# Binding a helical patch on YffB

The target was the protein YffB from Burkholderiales.

Target sequence: MKLYGIPNCDSVKKARAALTERGLAHEFHDFKKAGVPESHLDAWLAAAGWEVLLNRKGTSWRALPEATRDAVVDAATARAAMLLQASLIKRPVIEWPDGCITVGLDALR

Starting minibinder sequence: GKPSSRFFRRIYKIVQKLKEKAESKGLGDEAYEKFVNKEVDKAIKKFVEKEIGPESEEQREIVREVFKAIFKRMFKELLKSQ

All structures and effects described here were computed predictions, with no confirmation by experiment.

## The binder's third helix and its neighbours

The first step combined E58T, E61F, I62S and F67L, which seemed to hurt predicted binding. In the parent, the best design so far, Ile62 nestled among the target's Leu64, Ala81, Leu84 and Gln85. Binder Glu58 hydrogen-bonded to that glutamine, Glu61 lay against target Leu84, and Phe67 covered target Ala71. The variant could not be placed reliably; serine may have been too small and polar to replace Ile62.

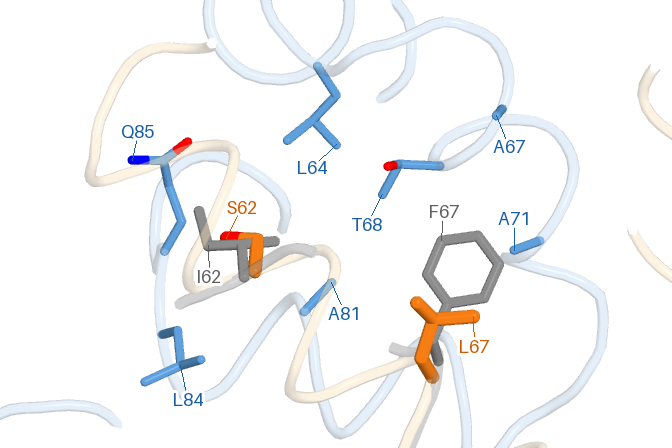
I62S and F67L are laid onto the parent's pose near target Leu64, Ala71, Ala81 and Leu84, with old side chains gray, new ones orange and target residues blue. Here and below, any dashes link polar atoms that lie close in one sampled model; the text follows the consensus of the predictions, so the two can differ.

Once F7L, E58R, E65F and A69E were made, the binder was expected to grip more loosely than the parent. Its Phe7, on the first helix, had touched target Ala67, while its Glu65 and Ala69 had met target Leu84 and Thr77, respectively. No dependable arrangement emerged to show which substitution mattered.

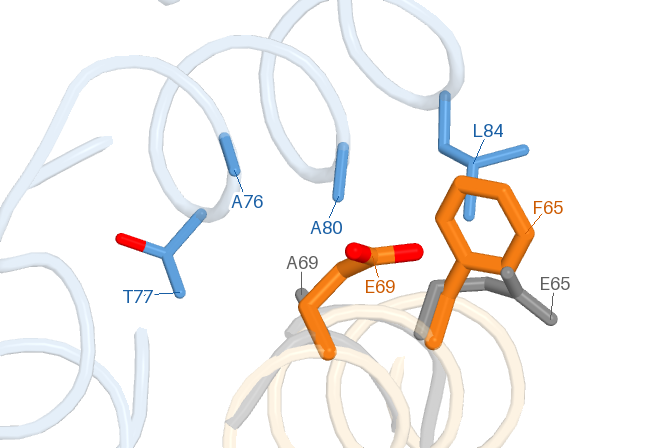
E65F and A69E are shown with target Ala76, Thr77, Ala80 and Leu84.

The computed effect of I52F, E58H, E65R and F67Y was a reduction in binding. The binder's loop residue Ile52 had rested on target Pro65. Both it and Phe67 grew bulkier while position 65 reversed its charge, but the new contacts were uncertain and the effects inseparable.

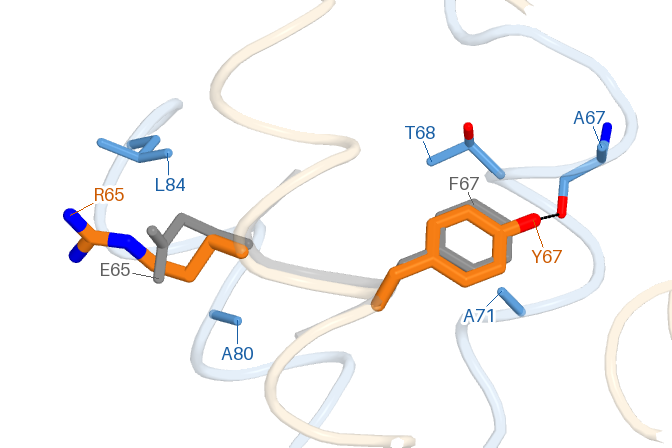
F67Y and E65R are shown with target Ala67, Thr68, Ala71, Ala80 and Leu84.

## Around the target's Ala63 and Pro65

With I52F alone, the binder ended up with poorer predicted binding. The variant had no well-defined position on the target. By inference, a compact aliphatic side chain suited the ring of target Pro65 better than a broad, rigid aromatic one.

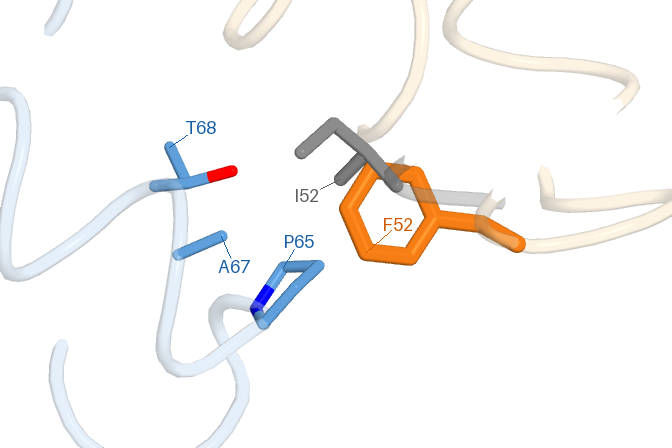
I52F is laid onto the parent's pose beside target Pro65, Ala67 and Thr68.

The Q59A variant underperformed the parent in modelled binding. Gln59, early in the binder's third helix, had formed a hydrogen bond to the backbone of target Ala63. A methyl group cannot make that bond, so an anchor was probably lost, although the variant's own contacts remained unresolved.

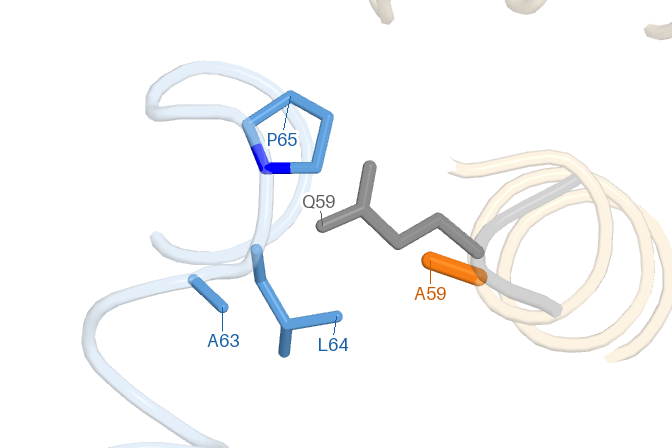
Q59A is laid onto the parent's pose beside target Ala63, Leu64 and Pro65.

## The face from the target's Thr68 to Leu84

The predicted effect of I70D was that binding got weaker. Binder Ile70 had lain across target Ala71 and Thr77. No trustworthy placement was found for the variant, but aspartate would plausibly be costly to strip of water on this surface, and target Asp74 might repel it.

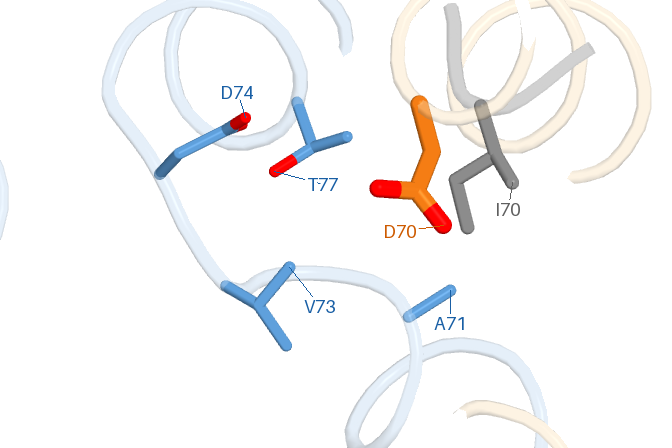
I70D is shown with target Ala71, Val73, Asp74 and Thr77.

The substitution A69P appeared to harm binding in the prediction. Binder Ala69 had sat against target Thr77 from within the third helix. Proline lacks the amide hydrogen that helical bonding requires, so it may have distorted the main binding helix; the variant's fit was too uncertain to tell.

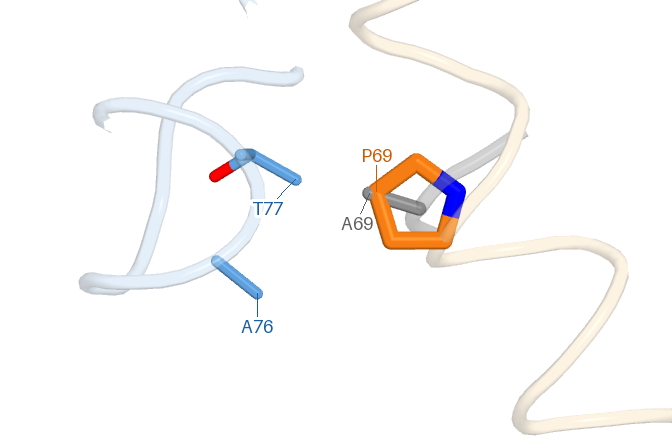
A69P is shown with target Ala76 and Thr77.

Once I52Y, E61Y, I62F and E65F were made, the modelled grip was far looser than the parent's. Binder positions 61, 62 and 65 had surrounded target Leu84, and Ile52 had met target Pro65. Aromatic rings at all these sites may have crowded the interface, though no reliable complex was available to confirm it.

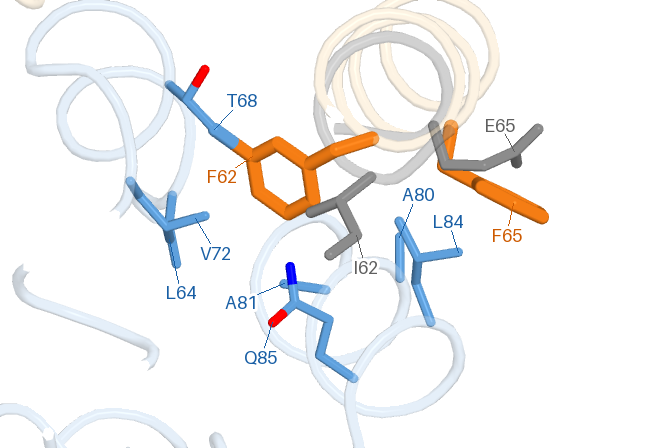
I62F and E65F are shown with target residues including Leu64, Ala81, Leu84 and Gln85.

The effect of E65I alone, judged against the parent, was a large reduction in predicted binding. Binder Glu65 had leaned on target Leu84, an apparently natural partner for isoleucine, yet the variant found no convincing position. Branching close to the backbone may have fitted poorly here, but the contacts did not explain the size of the loss.

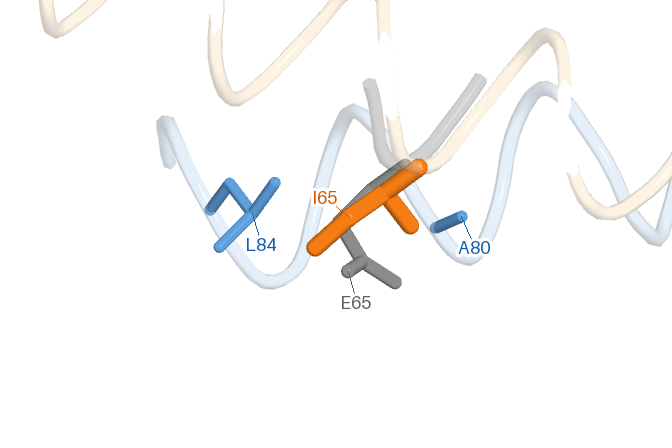
E65I is shown with target Ala80 and Leu84.

As for F8R, Q59F, V66T and F67A, the design was predicted to end up binding worse. Binder Val66 had been seated among target Thr68, Ala71, Val72, Thr77 and Ala81, whereas Phe8, on the first helix, had no lasting contact. The new geometry was undetermined. A hydroxyl in that largely nonpolar seat, or the loss of the Gln59 hydrogen bond or Phe67 ring, could each have contributed.

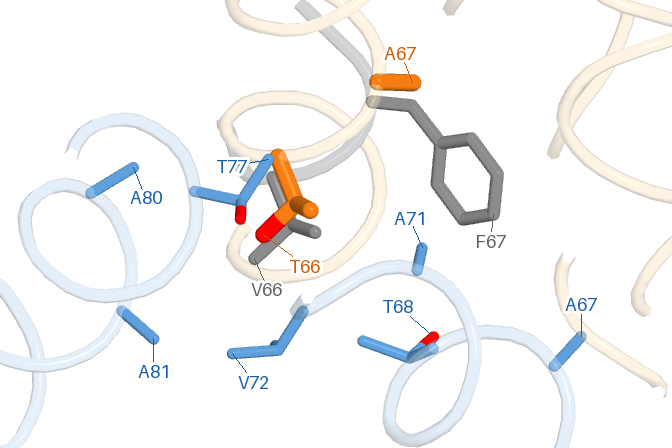
V66T and F67A are laid onto the parent's pose near target Thr68, Ala71, Val72, Thr77 and Ala81.

## The flanks at the target's Thr68 and Asp74

The V63E variant fell short of the parent in computed binding. Binder Val63 had fitted against target Pro65 and Thr68. Glutamate, whose contacts could not be established, was probably too long or too highly charged for that close approach.

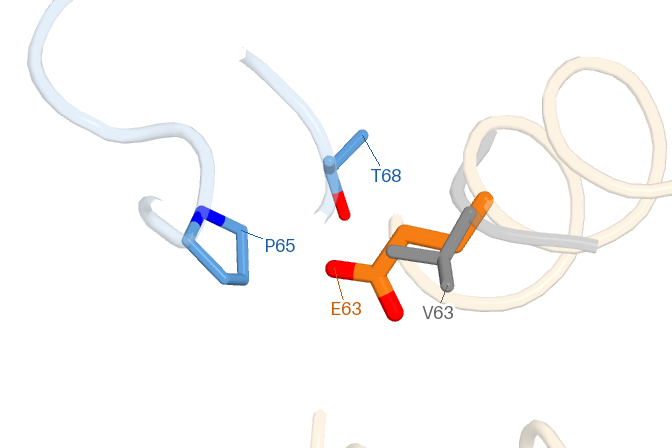
V63E is shown with target Pro65 and Thr68.

The expected result of F8L, E61L, F67Y and R73K was weaker binding. Binder Arg73 had formed a salt bridge with target Asp74, and Glu61 and Phe67 had touched target Leu84 and Ala71. Lysine kept the positive charge, but without a credible complex the cause stayed open. The starting design remained the parent.

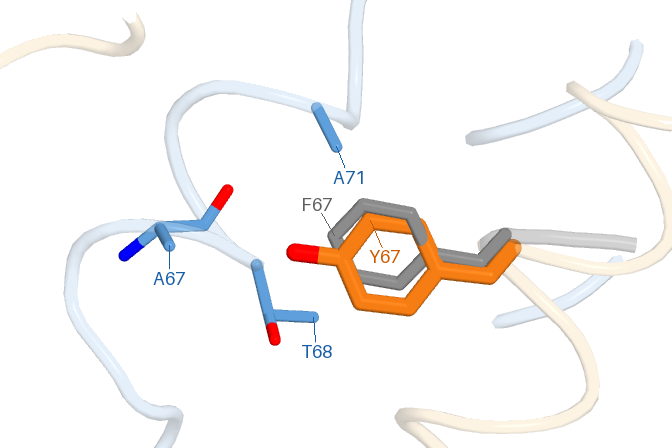
F67Y is shown with target Ala67, Thr68 and Ala71.

The next step combined V63T, E65M, R73K and L79I, which seemed to help predicted binding. Binder Thr63 hydrogen-bonded to target Thr68, where the similarly sized valine had only packed. Met65 kept the contact with target Leu84, Lys73 kept the salt bridge to target Asp74, and position 79 still made no consistent contact. Binder Gln59 also gained packing against target Pro65.

The new hydrogen bond may have helped, and flexible, unbranched methionine may have fitted where isoleucine had not, but neither was tested alone. All four substitutions passed into the new parent.

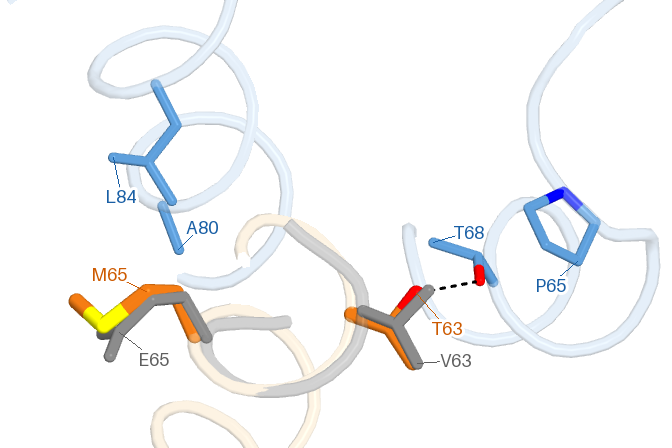
V63T and E65M are shown with target Pro65, Thr68, Ala80 and Leu84.

Once Q59Y, I62V, T63Y and F67L were made, the binder was predicted to hold more loosely than this new parent. Tyrosines replaced the side chains that had hydrogen-bonded to target Ala63 and Thr68, while those facing target Leu64 and Ala71 shrank. Either kind of change could have mattered, but the variant's placement was unclear. The parent was kept.

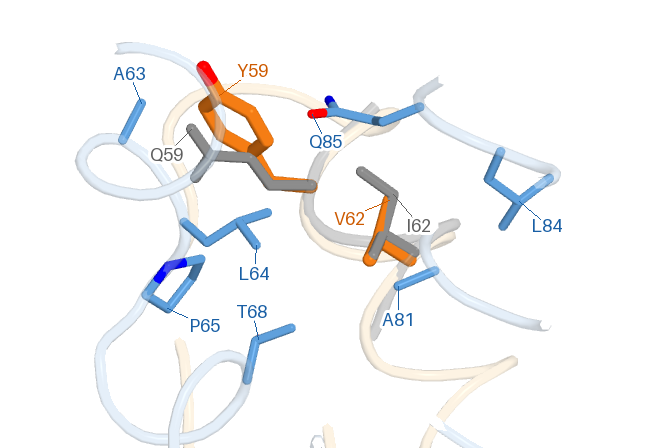
I62V and Q59Y are shown with target residues including Ala63, Leu64, Pro65, Ala81 and Leu84.

## The edges at the target's Val73 and Gln85

The computed effect of I70M on binding was an improvement. Binder Ile70 had touched target Ala71 and Thr77; methionine kept the alanine and exchanged the threonine for target Val73. Binder Phe67 also gained contact with target Ala67. Together with the aspartate result, this suggested a preference for a nonpolar side chain with some reach. Met70 was carried forward.

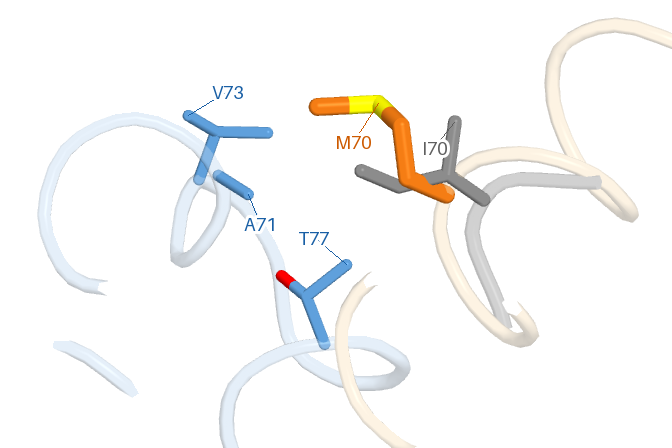
I70M is shown with target Ala71, Val73 and Thr77.

As for E58K, the design ended up binding better in the prediction. Binder Glu58 had hydrogen-bonded to target Gln85, whereas lysine bonded to the backbone of target Leu84. Its ammonium group can donate to a carbonyl at a helix end, as glutamate cannot, which may explain the gain. Arginine might do likewise, but had been tried only alongside other substitutions. Lys58 was retained.

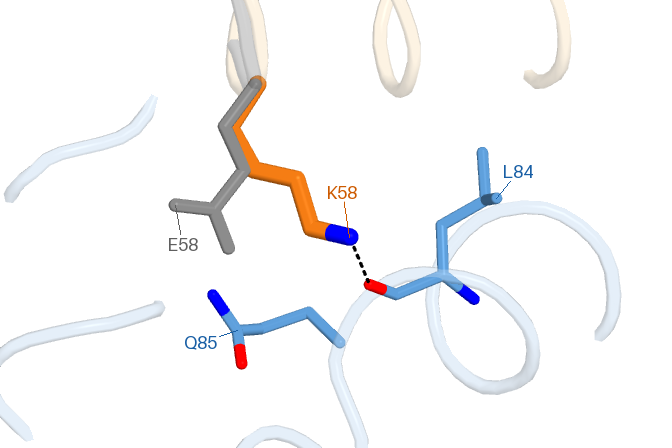
E58K is shown with target Leu84 and Gln85.

## The interface as a whole

The best design carried E58K, V63T, E65M, I70M, R73K and L79I. Its predicted binding was far better than that of the starting design, and its interface was modelled with confidence.

Final sequence: GKPSSRFFRRIYKIVQKLKEKAESKGLGDEAYEKFVNKEVDKAIKKFVEKEIGPESEKQREITRMVFKAMFKKMFKELIKSQ

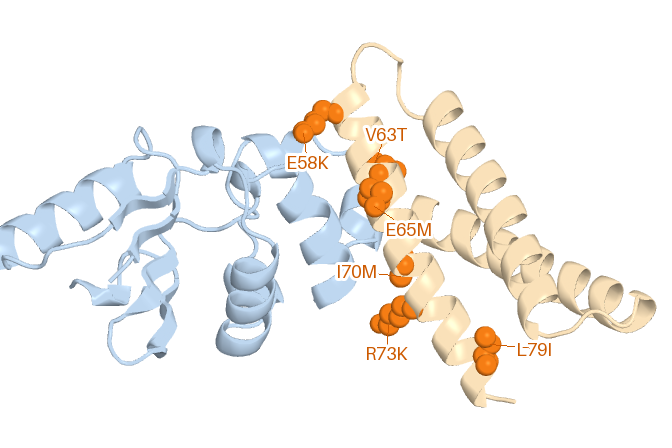
The final complex is shown with the target pale blue, the binder pale orange and the side chains that differ from the start as orange spheres.

The predictions favored a helix with a nonpolar centre: binder Ile62 against target Leu64, Ala81 and Leu84, Val66 against target Ala71 and Val72, Phe67 over target Ala67 and Ala71, and small Ala69 beside target Thr77. Flexible methionines at 65 and 70 reached target Leu84 and Val73, while the loop's compact Ile52 covered target Pro65.

Around this centre, the favored design placed polar groups with specific partners: Lys58 and Gln59 for the target's backbone, Thr63 for its Thr68, and positive charges at binder positions 73 and 2 for its Asp74 and Asp70.

Single substitutions argued against acidic residues at binder positions 63 and 70, proline at 69, phenylalanine at 52, alanine at 59 and especially isoleucine at 65. Every variant that introduced an aromatic residue was also predicted to bind worse, although most carried other changes too.